The target is the NIF system FeS cluster assembly NifU N-terminal domain-containing protein from Candidatus Nanohaloarchaea.

Target sequence: MCLDMYREEILDHSKRPRNEGKLEQEGVESEGKNPSCGDETDIYLKIENGEIKEIKHETDGCAISTASTSILSNRLVGMSTEEVKGLDSDWVQNELEIDLSPMRIKCAMLPVKTIQEALKE

Starting nanobody binder, numbered sequentially: QVQLVESGGGLVQAGGSLRLSCAASGFIIENYDNRWYRQAPGKEREWVAAILGRYIFTYYADSVKGRFTISRDNAKNTVYLQMNSLKPEDTAVYYCNVSDHSTSGGRDHYWGQGTQVTVSA

In silico complex, binder last:
């Protein structure tokens, strides 16, 4: 049950990504690329008082990268930017409820790494 | 009725320790993301620590790493913040926050009333 449900959620988010598009207003923009698999994402953040208020993205990547970006964009809203800077692959795999090979972990980390890079500014 | 009650604050000398408690009633705290925030006079509220989801992954702001420890006792439905090596800059009202870890924008948040921590030089 649990494994099947997670595979369905991954497939759904890969085919119908949530929060796809650009922000209506200006925000922080960052581009991420994963050289290992060629995935790319543009991520747009609205940040107020050190907290992420809205996330939009335009992701061109594999099923894992796309699903990760879609799922985690819902999970990251409301977090402090300092909290987000500390998130790691353990958190990502837990939120996606899958164990990934080292290669696929990089795909899954794409949105978090892209956002963390944006927050260095 | 859903409530969060913080306790354990007080006045302490620099270098000392305090343990804050956040007792939850009306819901099962294990099913939620748990965080501590603090707010010093004239400053914005800032995130301090998180224990996320059903797993015990913990995350800390850089200013408190190595000194503070967040933990959860599911049997007592209580979240703790152990604060060691306290500094005057740790002086603030500390707030417990509980949120649905799967929710974004418009999500249910529960806040306590806060407990004052004062660290004297």
């Amino acid at each position: 049950m649990c494994l099947d449900m997670y595979r369905e959620e991954i497939l759904d988010h890969s085919k119908r990504p949530r929060n796809e598009g650009k922000l209506e207003q200006e925000g922080v923009e960052s581009e991420g690329k994963n050289p290992s698999c060629g995935d790319e994402t543009d991520i747009y953040l609205k940040i107020e008082n050190g907290e992420i208020k809205e996330i939009k993205h335009e992701t061109d990547g594999c099923a894992i990268s796309t699903a990760s970006t879609s799922i985690l964009s819902n999970r990251l809203v409301g977090m402090s930017t300092e909290e987000v800077k500390g998130l790691d692959s353990d958190w990502v795999q837990n939120e996606l409820e899958i164990d990934l090979s080292p290669m696929r972990i990089k795909c899954a980390m794409l949105p978090v790494k892209t956002i963390q890079e944006a927050l260095k500014e | 009725q859903v409530q969060l009650v913080e306790s354990g604050g007080g006045l302490v000398q620099a270098g000392g320790s305090l343990r804050l408690s956040c007792a939850a009633s009306g819901f099962i705290i294990e099913n939620y993301d748990n965080r501590w925030y603090r707010q010093a006079p004239g400053k914005e509220r800032e995130w301090v620590a998180a224990i996320l989801g059903r797993y015990i992954f913990t995350y800390y702001a850089d200013s408190v790493k190595g000194r503070f420890t967040i933990s959860r006792d599911n049997a007592k439905n209580t979240v703790y913040l152990q604060m060691n090596s306290l500094k005057p800059e740790d002086t603030a009202v500390y707030y417990c926050n509980v949120s649905d870890h799967s929710t974004s924008g418009g999500r249910d948040h529960y806040w306590g009333q806060g407990t004052q921590v004062t660290v004297s030089a």

All structures and outcomes here are computed predictions, not measurements.

Does the binder bind the target better with H101→P in CDR3?

Prediction: Yes, better, and this mutant becomes the parent for what follows. Histidine only grazes target R75 and E95, whereas proline rests against R75 and may stiffen the loop. Binder D33 also gains a salt bridge to R75.

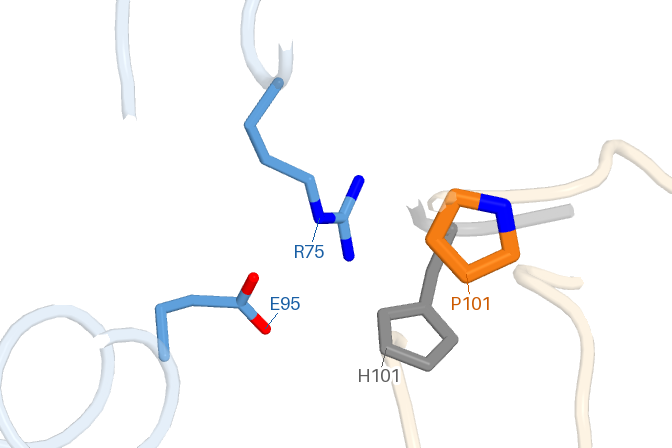
H101→P near target R75 and E95, with the old side chain gray, the new one orange and target residues blue. These views use one predicted model apiece and draw its polar contacts as dashes; some don't hold up in repeat predictions, and the text doesn't count them.

Should Y59→R in CDR2 with P101→K in CDR3 be avoided?

Prediction: Yes, binding drops sharply, so the parent stays. The new side chains form salt bridges with target D88 and E97, but tyrosine's packing against target G86 and L87 disappears, the binder shifts, and its D33 loses target R75. The added charge pairs apparently cannot compensate.

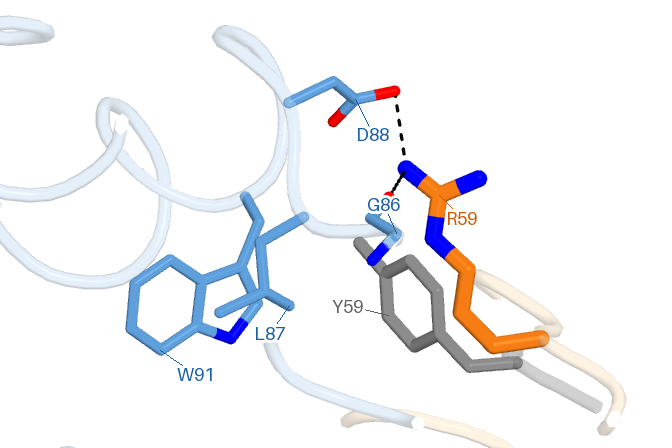
Y59→R beside target G86, L87, D88 and W91.

Would Y55→R and F57→L, both in CDR2, make the binder better?

Prediction: Probably, yes, and both carry forward. Y55 has no lasting contact, while arginine lies against target N94 and pairs with D99. Leucine keeps phenylalanine's contacts with target D90, W91 and N94. The binder repositions, its R45 reaching target E51 and its D33 leaving R75.

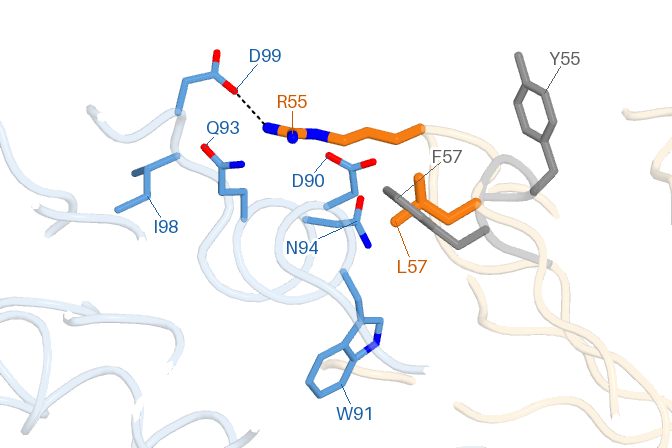
Y55→R and F57→L among target D90, W91, N94 and D99.

Please excuse the basic question, but what does R35→M in CDR1, with G53→P and Y59→R in CDR2, do to affinity?

Prediction: It reduces it greatly, and the parent stays. No reliable binding arrangement emerges. Methionine cannot reproduce R35's salt bridge to target E83, and the tyrosine bonded to target D88 is gone, but the individual effects cannot be separated.

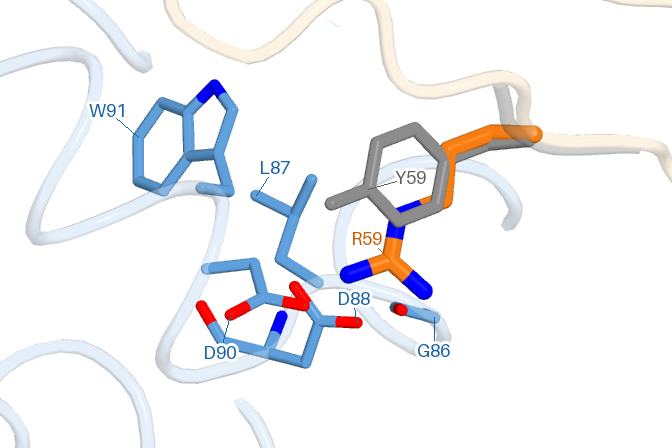
Y59→R laid onto the parent's pose near target G86, D88 and W91.

What do R35→K in CDR1, A50→I and L57→G in CDR2, and P101→I in CDR3 do to binding?

Prediction: They weaken it severely, leaving the binder's placement uncertain, and none is kept. Lysine preserves the charge facing target E83, but isoleucine adds bulk nearby, and glycine removes the side chain covering target D90, W91 and N94.

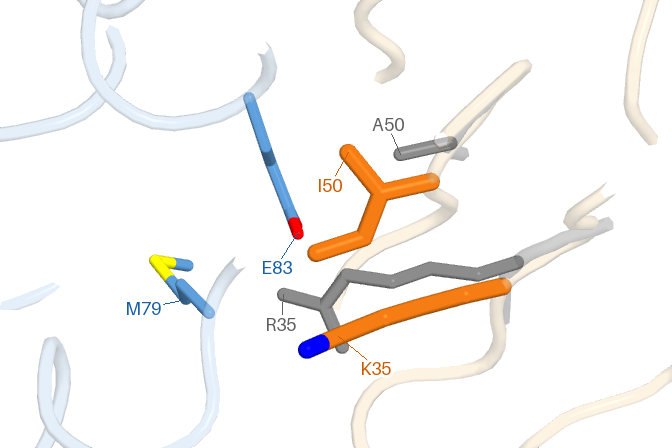
R35→K and A50→I near target M79 and E83.

Does the binder bind better with L52→T in CDR2 and D100→M, S102→P and G106→P in CDR3?

Prediction: Yes, better, giving a new parent. P106 settles against target V77, where glycine merely brushed N74, and binder R54 gains a salt bridge to target E97. Position 52 stays in light contact, while 100 and 102 make no consistent contact. Loop stiffening and one less negative charge may contribute.

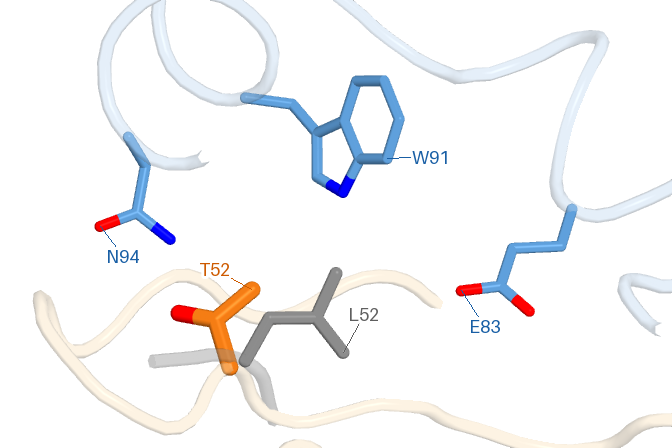
L52→T near target E83, W91 and N94.

Should R55→I, L57→R and Y59→R in CDR2 be avoided?

Prediction: Yes, binding falls steeply, and the parent stands. The new arginines pair with target D88, D90 and E83. However, position 55 loses its bridge to target D99, 57 loses its packing on D90 and N94, and 59 leaves W91. Close fit seems to matter more here than added charge.

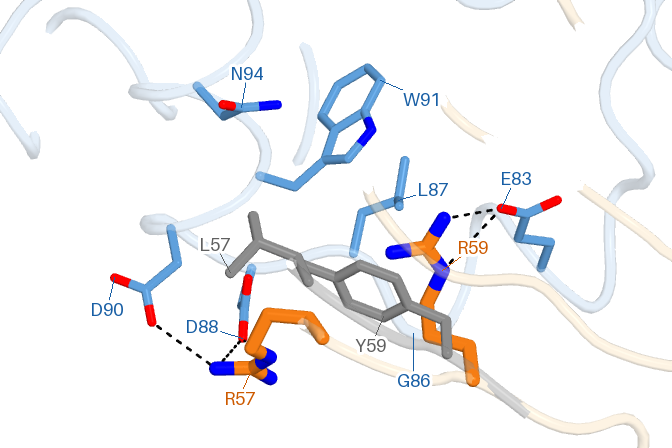
L57→R and Y59→R among target E83, D88, D90 and W91.

Would A50→Y, R55→Y and L57→K in CDR2, with R107→A in CDR3, make the binder better?

Prediction: Probably not; it looks worse and is set aside. Y50 hydrogen-bonds to target W91, and K57 pairs with D88 and D90. The likely cost is losing both arginines' salt bridges, to target D99 and E95, along with position 107's contact with R75.

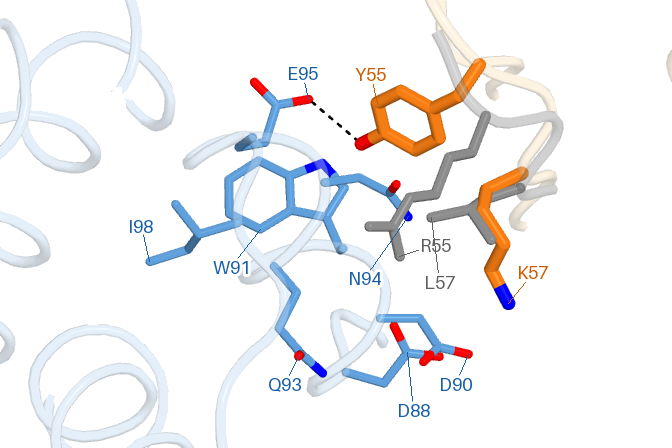
R55→Y and L57→K near target D88, D90 and N94.

What do R35→Y in CDR1 and R55→M and Y59→N in CDR2 do to affinity?

Prediction: They reduce it drastically, so the parent is unchanged. No dependable complex forms in the model. The charges pairing with target E83 and D99 are removed, as is the ring lying against D88 and W91.

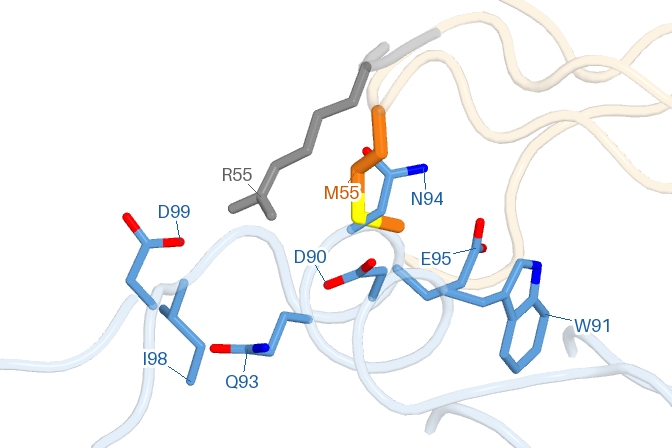
R55→M laid onto the parent's pose near target N94 and D99.

What do R54→L and L57→F in CDR2 do to binding?

Prediction: They weaken it greatly, and neither is kept. R54 bridges to target E95 and E97 and hydrogen-bonds to N94's backbone, while leucine only skims E97. Phenylalanine adds contact with target W91, but binder W47 slips off target S80 and E82. Losing arginine's polar network is a plausible cause.

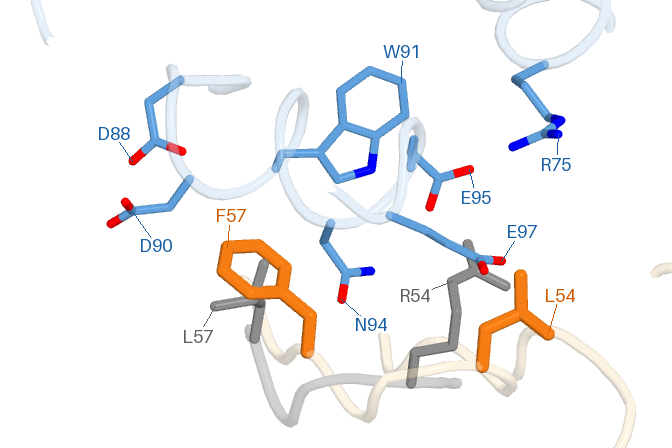
R54→L and L57→F near target D90, W91, E95 and E97.

Does the binder bind better with D33→N in CDR1, R55→K in CDR2 and R107→L in CDR3?

Prediction: Yes, better, and all three enter the parent. Asparagine turns a like-charge encounter with target E95 into a hydrogen bond. Leucine gives up a bridge to E95 but lies against target R75 without repulsion, its backbone bonding to N74's. K55 loses the bridge to target D99, while binder T52 gains a hydrogen bond to N94. Relieving repulsion may outweigh the lost bridges.

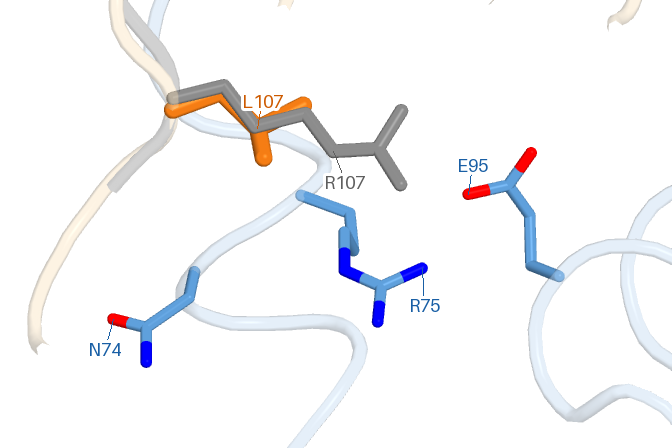
R107→L beside target N74, R75 and E95.

Should N33→R in CDR1 with G53→T and R54→Y in CDR2 be avoided?

Prediction: Yes, binding drops, and the parent stays. R33 pairs with target E95 but brings positive charge near R75. T53 retains the backbone bond to target N94. Y54 leans on target N94 and E97, yet lacks arginine's salt bridge and hydrogen bond.

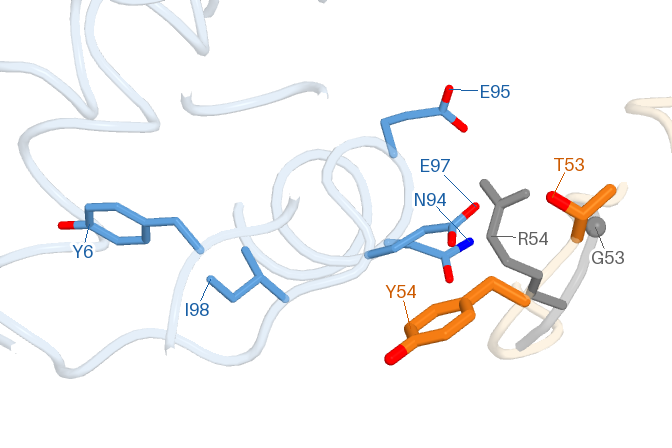
G53→T and R54→Y near target N94, E95 and E97.

Would A50→S in CDR2 make the binder better?

Prediction: Probably not; it looks unchanged, so alanine stays. Serine turns a faint contact with target E83 into a hydrogen bond, which perhaps only repays the cost of displacing water.

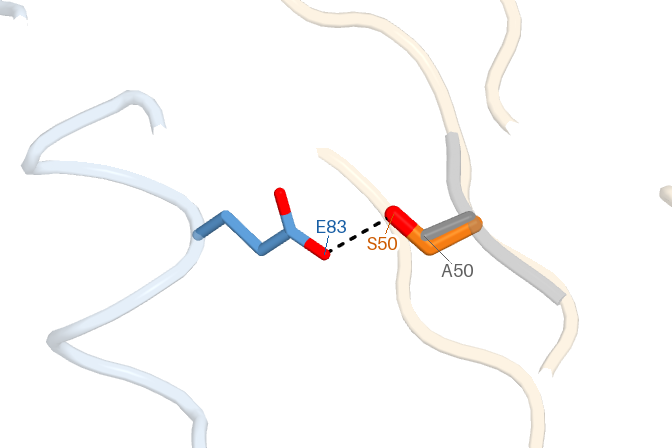
A50→S beside target E83.

What does R35→P in CDR1, with G53→A, K55→P and Y59→H in CDR2, do to affinity?

Prediction: It reduces it sharply, with no trustworthy docking, and nothing is carried forward. The bridge to target E83 is removed, histidine may fall short of tyrosine's reach to D88, and the prolines could distort the backbone.

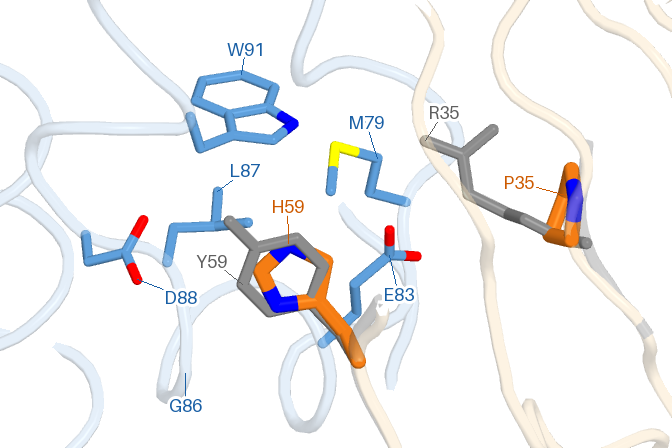
R35→P and Y59→H laid onto the parent's pose near target E83, D88 and W91.

What does N33→F in CDR1 do to binding?

Prediction: It weakens it greatly, so asparagine stays. The ring contacts target M79 and W91, but the hydrogen bond to E95 vanishes, as does binder W47's to target E83. This lone replacement suggests that a bulky nonpolar group fits poorly here.

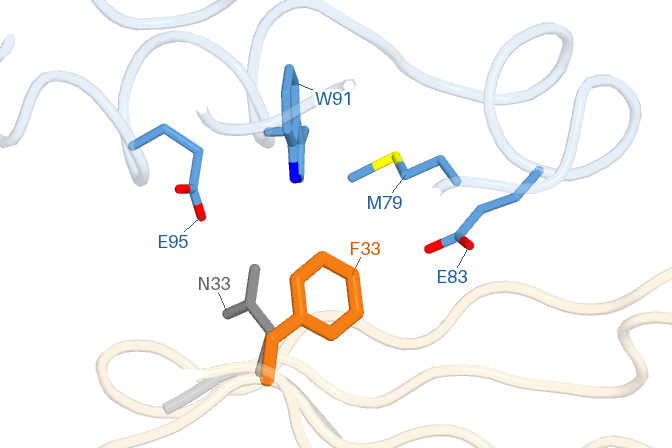
N33→F among target M79, E83, W91 and E95.

Does the binder bind better with N33→D in CDR1 and M100→E in CDR3?

Prediction: No, worse, and the parent is retained. Aspartate again sets negative charge beside target E95, and position 100 still has no regular partner. Binder R54 and L107 lose their bonds to the target's backbone. Extra acid probably suits this acidic surface badly.

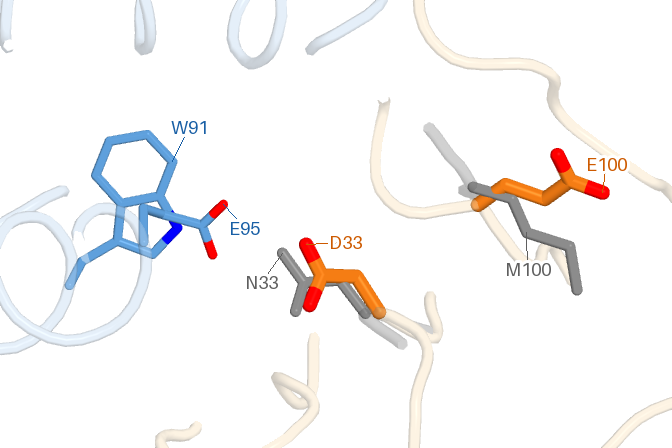
N33→D and M100→E near target W91 and E95.

Should R35→N in CDR1 with T52→Y in CDR2 be avoided?

Prediction: Yes, binding drops heavily, and both are discarded. Asparagine scarcely reaches target E83. Tyrosine bonds to E83 and meets W91, but binder positions 52 to 54 lose their hydrogen bonds to target N94, and R54 its bridge to E97. The large ring may be displacing the loop.

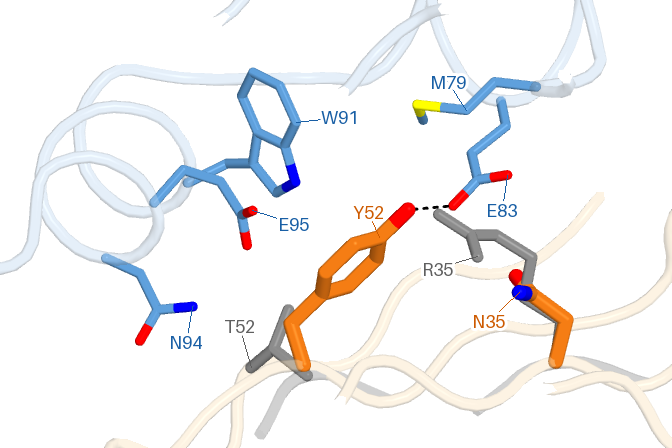
R35→N and T52→Y near target E83, W91 and N94.

The best design overall, predicted to bind far better than the start, is: QVQLVESGGGLVQAGGSLRLSCAASGFIIENYNNRWYRQAPGKEREWVAAITGRKILTYYADSVKGRFTISRDNAKNTVYLQMNSLKPEDTAVYYCNVSMPPTSGPLDHYWGQGTQVTVSA

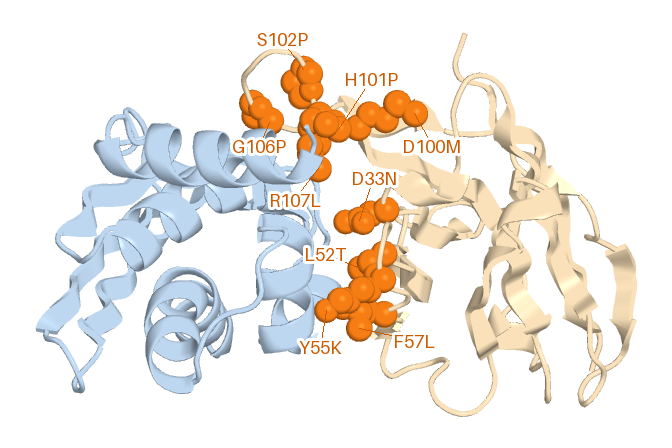
The final complex, with the target pale blue, the binder pale orange and the changed side chains as orange spheres.

The predictions favor arginine at binder 35 against target E83, arginine at 54 against E97, and tyrosine at 59 against D88 and W91. Every mutant altering one of these fares worse, though always alongside other replacements. In the framework, binder W47 covers target S80, E82 and E83, and R45 pairs with E51.

Around these, they favor neutral, polar N33 facing target E95, small T52 and G53 bonding to N94, a basic residue at 55, and leucine at 57 over D90 and N94. In CDR3, they favor proline at 101, proline at 106 against target V77, and uncharged L107 beside R75. They disfavor acid or a bulky ring at 33, and trading the packing at 57 or 59 for salt bridges, even on so acidic a surface.